Client: The target is a DUF35 domain-containing protein from Pseudomonadota, and the site spans several strands and neighboring loops. My binder is a nanobody.

Target: MSTEQPETLPVPPTRLRTPFFMEYPLGLFNGRFSREMRDNGRLMGMVCRHCGFSMLPPQAVCSVCHGENFEDPQWVEMGPEATVAGFMSFNMPFIDTNDLSVQSSAYPVGVLMVDSPGRNAGFLWHYIGETDLSKVHNGMRVRAVFRPEAERKGLMTDILYWEPVRDPATTQGD

Starting binder: EVQLVESGGGVVQPGGSLRLSCVASRINFALNIFAWYRQTPGNQRDWLATIMYNGEAVYADSVKGRFTVSRDNAKNTVYLQMNSLRPEDTALYYCRDILFDYWGQGTLVTVSS

Predicted starting complex, target first:
Amino acid sequence: MSTEQPETLPVPPTRLRTPFFMEYPLGLFNGRFSREMRDNGRLMGMVCRHCGFSMLPPQAVCSVCHGENFEDPQWVEMGPEATVAGFMSFNMPFIDTNDLSVQSSAYPVGVLMVDSPGRNAGFLWHYIGETDLSKVHNGMRVRAVFRPEAERKGLMTDILYWEPVRDPATTQGD
Amino acid sequence: EVQLVESGGGVVQPGGSLRLSCVASRINFALNIFAWYRQTPGNQRDWLATIMYNGEAVYADSVKGRFTVSRDNAKNTVYLQMNSLRPEDTALYYCRDILFDYWGQGTLVTVSS
Repeated sequence: MSTEQPETLPVPPTRLRTPFFMEYPLGLFNGRFSREMRDNGRLMGMVCRHCGFSMLPPQAVCSVCHGENFEDPQWVEMGPEATVAGFMSFNMPFIDTNDLSVQSSAYPVGVLMVDSPGRNAGFLWHYIGETDLSKVHNGMRVRAVFRPEAERKGLMTDILYWEPVRDPATTQGD
Repeated sequence: EVQLVESGGGVVQPGGSLRLSCVASRINFALNIFAWYRQTPGNQRDWLATIMYNGEAVYADSVKGRFTVSRDNAKNTVYLQMNSLRPEDTALYYCRDILFDYWGQGTLVTVSS
């Protein structure tokens, strides 16, 4: 019981960043997004019908053009690979306000350009599965590592992290 | 820290042209996506155009055919070429870094006879 939690629950950076806390959309689109992660281990995003911008997570109102996408949403599968566009690491531990314990992810948090069949990548903030920061750089390719199906809950924690890609079959174009 | 600096605004007669520039610093420019917006007093910022990391562009209907967005990765610069300008195009024009949600200070364009 006492040892089973901290490294597999990548929640603290999301909660610690309350002034810059990333909020996932709620409602009808969020439901399908969550079920696809839980049930199928995949990311389903949406393409804005007005400007063509890929939205990940999916949203009814496009964050770029502000166009509404309530009717006939254009769902697309995104990933499982992405490109790191930027990253940060915390040099201070997160303090959990419930028990004042120190909780931190060993992994940096990146802005990920998730591959999309649309005109642009979908954008997602998540952990990069590499603790040696000298190996993390902009432009690197990564791939989502999903929890086993039995452990998924339809949350962003269904993805443990995005591990660096070494597989020559999918990334040797860069 | 990321900085976006717009320039090239000014006063122009209707039917004229202007080219706006947005110089980005301290950013991985080549992988980023940039957009142009404009704002008139008392109104929300209006989206005009977006240019993807691969050079593909999309435009708002209100400027399609008159405005062209382009990028020069070697100069870390995004351009907005504005042709056939109308008095309605008078606004403060902003460049936005879509990945990290940074905005410039804006450059004023005035179209008047």

Consultant: All structures and binding outcomes here are computed rather than measured. Numbering runs sequentially along each chain, without an antibody scheme, and every change is in the binder.

Client: Ala57 in CDR2 grazes target Arg119, and Phe100 in CDR3 rests on target Val111. Does A57L+F100R make a worse binder?

Consultant: Yes, it is predicted to bind far worse, with no reliable placement on the target, so the starting design stays. A charge beside nonpolar Val111 may be costly, though Leu57 could contribute.

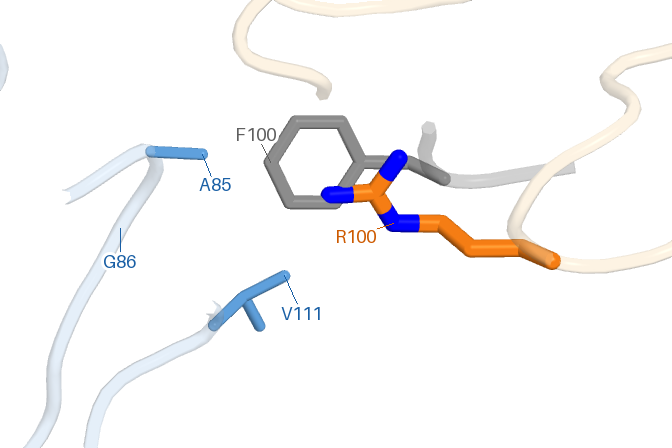
F100R near target Ala85, Gly86 and Val111, with the old side chain gray, the new one orange and target residues blue. Each close-up shows one of several predicted models, with close polar atoms joined by dashes; some don't hold up in repeat predictions, and the text doesn't count them.

Client: Ile33 in CDR1 touches target Asn120 and Phe123. In CDR3, Arg96 hydrogen-bonds to the target's Ser63 backbone, and Leu99 meets target Phe123. What is the expected effect of I33V+R96Y+L99G?

Consultant: It is expected to diminish binding and is dropped. The binder shifts: Val33 keeps only Phe123, Tyr96 has no steady partner, and Ile98 leaves target Phe53 and Val64. New contacts, including a Gly99 backbone hydrogen bond to target Trp125, apparently cannot compensate.

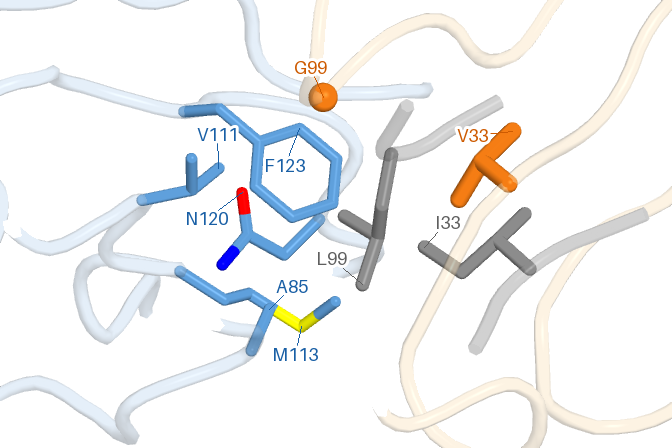
L99G and I33V near target Val111, Met113, Asn120 and Phe123.

Client: Met52 in CDR2 lies against target Asn120. What happens to binding with M52Q?

Consultant: Predicted binding improves, making this the best design so far. Gln52 still lies against Asn120 and adds a hydrogen bond to it. A long side chain with a polar tip probably suits this polar loop better than methionine does.

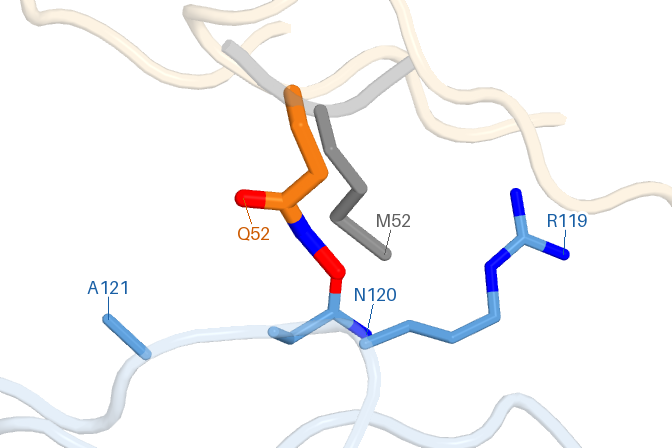
M52Q beside target Arg119, Asn120 and Ala121.

Client: Val58 in CDR2 touches target Cys51 and Arg119, while Asp101 in CDR3 has no steady contact. Is V58N+D101S tolerated without loss of affinity?

Consultant: Yes, predicted affinity is about unchanged, though the pair is not carried forward. Asn58 keeps Cys51 but loses Arg119, and binder Trp47 loses target Val64, suggesting some tolerance in this region.

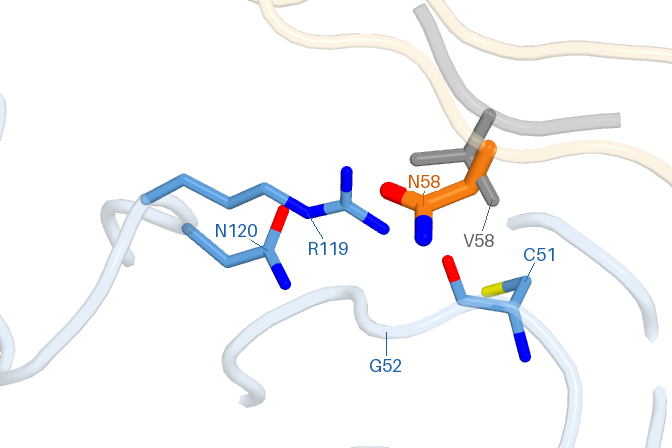
V58N near target Cys51, Gly52, Arg119 and Asn120.

Client: Asn28 in CDR1 hydrogen-bonds to the target's Ala85 backbone and touches its Asn138. In CDR2, Gln52 bonds to target Asn120, and Glu56 now only brushes target Arg119. Would N28V+Q52T+E56T make the complex more or less stable?

Consultant: Far less stable in the prediction, with no dependable pose, so it is set aside. Threonine may be too short to replace Gln52, but the three effects cannot be separated.

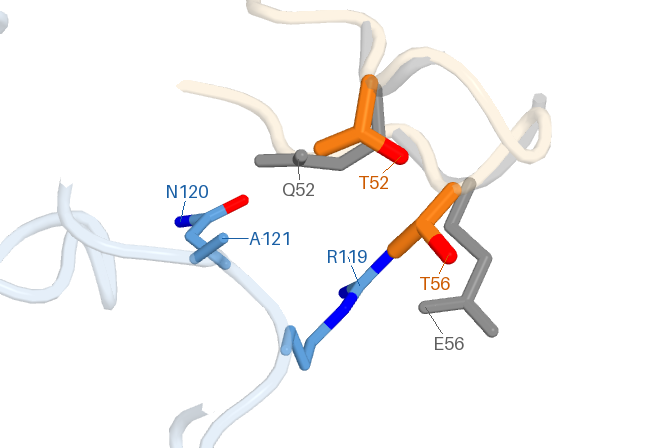
Q52T and E56T laid onto the earlier pose, near target Arg119, Asn120 and Ala121.

Client: Binder Val58 touches target Cys51 and Arg119. In CDR3, Ile98 sits against target Phe53, Val64 and Phe123, and Leu99 against target Met113 and Phe123. Is binding worse after V58A+I98P+L99Y than in the best design so far?

Consultant: Yes, modelled binding is far worse, without a convincing pose, and the variant is dropped. Proline might distort CDR3 and tyrosine might crowd the hydrophobic patch, though neither is tested alone.

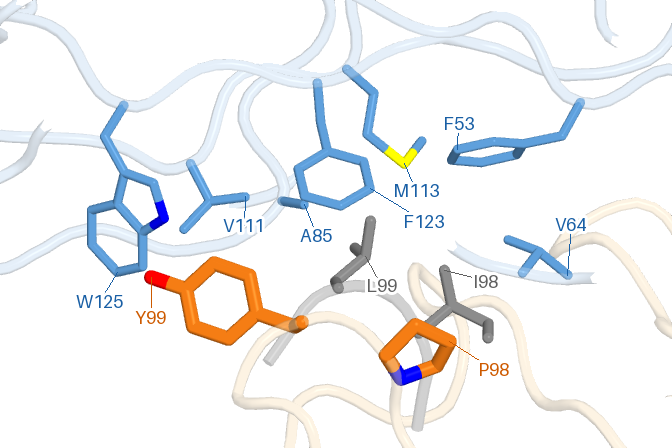
L99Y and I98P laid onto the earlier pose, near target Phe53, Val64, Met113 and Phe123.

Client: Thr50 in CDR2 hardly reaches target Val64, and binder Val58 still meets target Cys51 and Arg119. What effect should I expect from T50F+V58N?

Consultant: The pair is expected to enhance binding, and both changes join M52Q. Phe50 lies against target Cys51, Gly52 and Phe53, while Asn58 hydrogen-bonds to the Cys51 backbone. The ring plausibly fills space that threonine leaves empty. The earlier variant with V58N stays level, which points toward Phe50, but the two may cooperate.

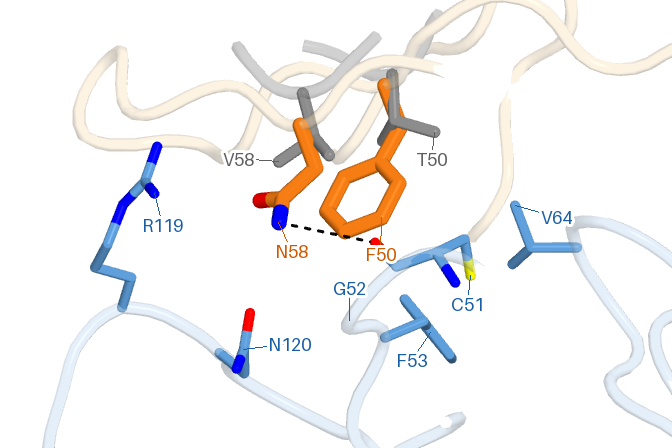
T50F and V58N beside target Cys51, Gly52, Phe53 and Val64.

Client: Binder Asn28 contacts target Ala85 and Asn138, Tyr53 in CDR2 touches target Met113, and binder Leu99 meets target Val111, Met113 and Phe123. How does binding respond to N28V+Y53S+L99V?

Consultant: It probably improves, according to the prediction, and all three are kept. Val28 rests on Ala85 and Asn138 without the old hydrogen bond, Ser53 has no steady partner, and Val99 retains Met113 and Phe123. These contacts do not readily explain the gain.

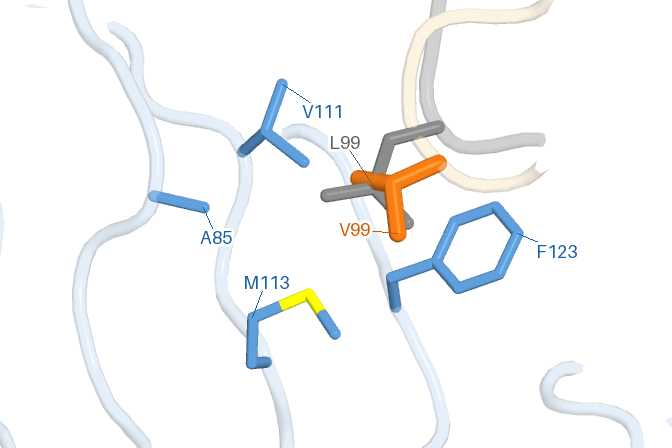
L99V near target Ala85, Val111, Met113 and Phe123.

Client: In CDR1, Leu31 touches target Thr83 and Ala85, and Ile33 touches target Phe53, Met113 and Asn120. Binder Phe100 covers target Ala85 and Val111. Is L31N+I33Y+F100Y tolerated?

Consultant: No, much of the predicted affinity is lost, and no credible pose emerges, so it is discarded. All three changes bring polar groups to largely nonpolar contacts, and Tyr33 adds bulk; either could be responsible.

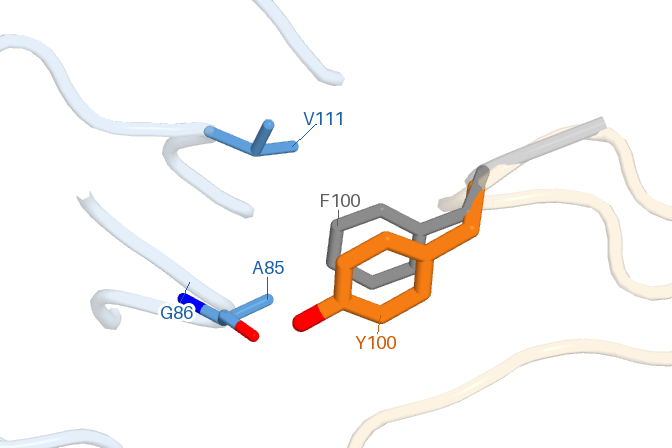
F100Y laid onto the earlier pose, near target Ala85, Gly86 and Val111.

Client: Ile27 in CDR1 has no steady contact, nearby Leu31 meets target Thr83 and Ala85, and binder Ile98 meets target Phe53, Val64 and Phe123. Would the complex be more or less stable with I27T+L31Y+I98G?

Consultant: It is computed to be far less stable, with no trustworthy placement, and nothing is kept. Glycine removes a hydrophobic side chain and may loosen CDR3, although the CDR1 changes could also matter.

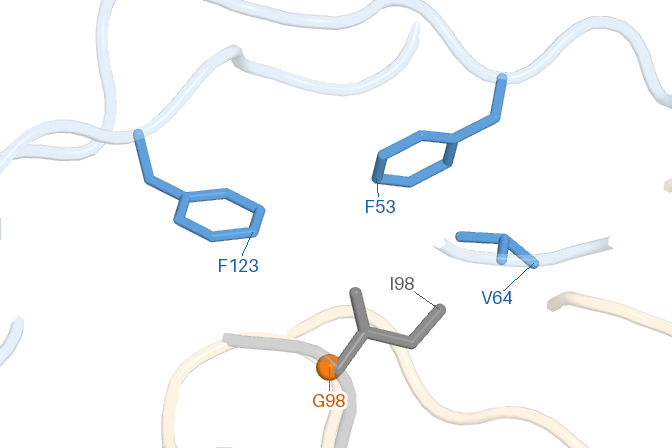
I98G laid onto the earlier pose, near target Phe53, Val64 and Phe123.

Client: Binder Ile33 sits among target Phe53, Met113 and Asn120. Does I33V alone make a worse binder?

Consultant: Yes, it is predicted to bind worse, so isoleucine stays. Valine only skims those three residues. It is also branched and nonpolar but one carbon smaller, so the loss probably reflects insufficient reach.

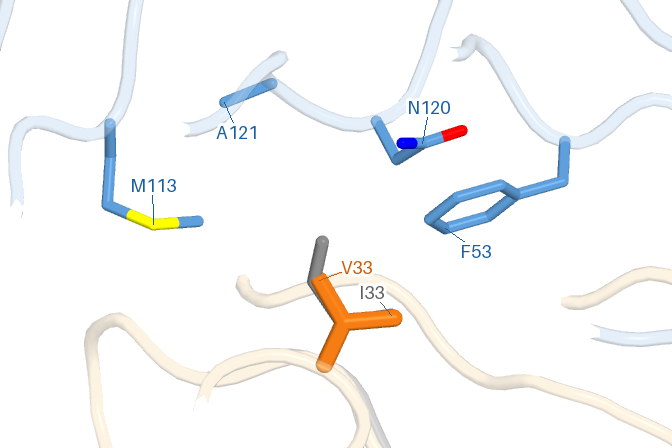
I33V beside target Phe53, Met113, Asn120 and Ala121.

Client: Binder Phe50 contacts target Cys51, Gly52, Phe53 and Asn120, and binder Phe100 covers target Ala85 and Val111. What is the expected effect of F50Y+F100R?

Consultant: It is expected to diminish binding greatly, leaving no reliable pose, and is dropped. Both variants containing F100R fare very poorly, suggesting that charge is unwelcome there, but neither isolates it. The added hydroxyl of Tyr50 may also interfere.

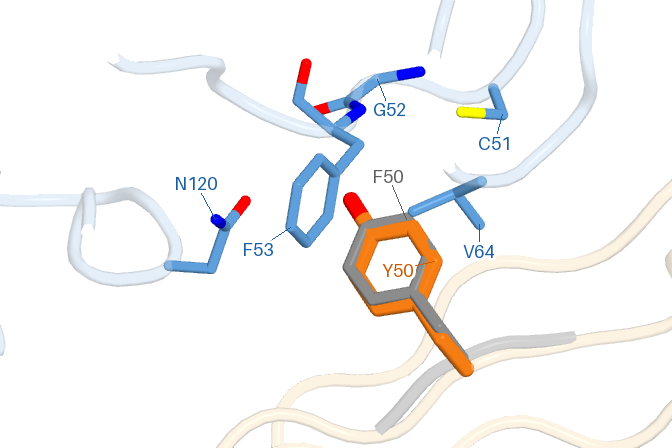
F50Y laid onto the earlier pose, near target Cys51, Gly52, Phe53 and Asn120.

Client: Phe50 has those same partners, binder Leu31 touches target Thr83 and Ala85, and binder Val99 touches target Met113 and Phe123. What happens with L31Y+F50W+V99M?

Consultant: Predicted binding deteriorates, so the best design so far stands. Tyr31 and Trp50 hydrogen-bond to the target backbone at Gly139 and Cys51 respectively, and Met99 reaches target Ala85, Val111 and Phe123. However, binder Ile33 loses Met113, and Gln52 trades its bond to the target's Asn120 backbone for one at Arg119. The larger side chains may disturb their neighbors' fit.

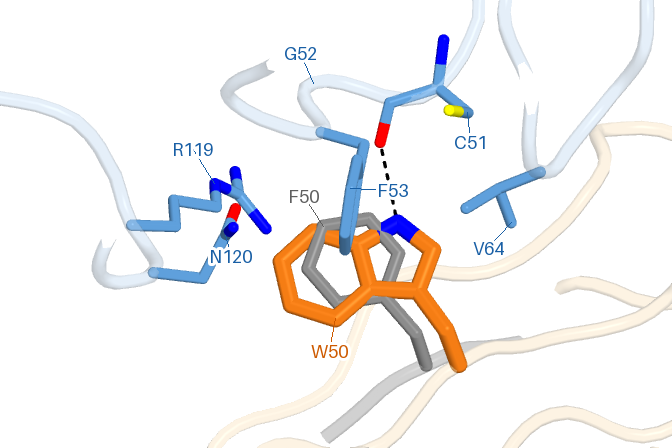
F50W near target Cys51, Phe53, Arg119 and Asn120.

Client: Phe50 and Val99 sit as before, while binder Gln52 lies along target Arg119 and Asn120, bonding to the latter's backbone. Is affinity preserved with F50T+Q52M+V99L?

Consultant: No, predicted affinity falls sharply, with no convincing pose, and the variant is rejected. Each change restores a starting residue. Losing the ring and the polar tip together is a plausible cause, though their shares are unknown.

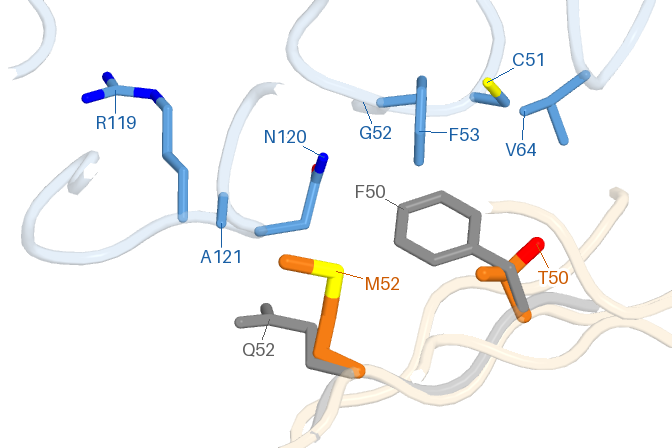
F50T and Q52M laid onto the earlier pose, near target Cys51, Phe53, Arg119 and Asn120.

Client: Binder Gln52 holds target Arg119 and Asn120, and binder Ile98 meets target Phe53, Val64 and Phe123. Would Q52K+I98V make the complex more or less stable?

Consultant: About equally stable, as modelled, and it is not adopted. Val98 keeps all three partners, while Lys52 touches Asn120 without a hydrogen bond. Added contacts, from binder Phe50 to target Val64 and binder Phe100 to target Trp125, may offset that loss.

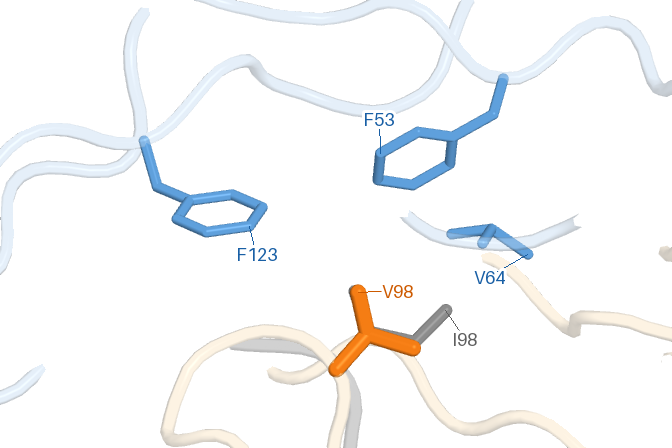
I98V beside target Phe53, Val64 and Phe123.

Client: Which design is best overall?

Consultant: The one carrying N28V+T50F+M52Q+Y53S+V58N+L99V. It is predicted to bind far better than the start, with a confidently modelled interface.

Final binder: EVQLVESGGGVVQPGGSLRLSCVASRIVFALNIFAWYRQTPGNQRDWLAFIQSNGEANYADSVKGRFTVSRDNAKNTVYLQMNSLRPEDTALYYCRDIVFDYWGQGTLVTVSS

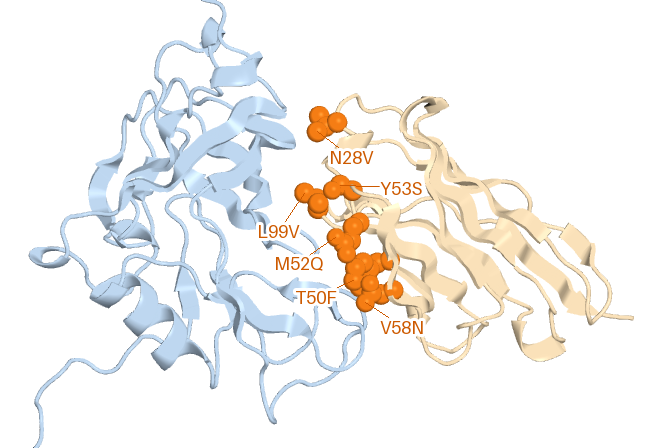
The whole final complex, with the target pale blue, the binder pale orange and side chains that differ from the start as orange spheres.

Client: What does this target want from a binder?

Consultant: The predictions favor a closely fitted hydrophobic center. Binder Phe50 covers target Cys51 through Phe53, Ile33 reaches target Phe53 and Met113, and branched nonpolar residues at binder positions 98 and 99 meet target Val64, Met113 and Phe123. Binder Val28, Leu31 and Phe100 extend that surface around target Ala85.

They also favor polar partners for the target's loops: Gln52 for target Asn120, and Asn58 for its Cys51 backbone. Binder Arg96 and framework Tyr37 bond to the target backbone at Ser63 and Val64, while framework Trp47 rests on target Cys51, Val64 and Cys65, though none of these three is tested alone.

The clearest thing to avoid is shortening Ile33. Combined changes also argue, less directly, against arginine at binder position 100, glycine or proline at 98, and larger or more polar replacements for Leu31, Ile33 and Phe50.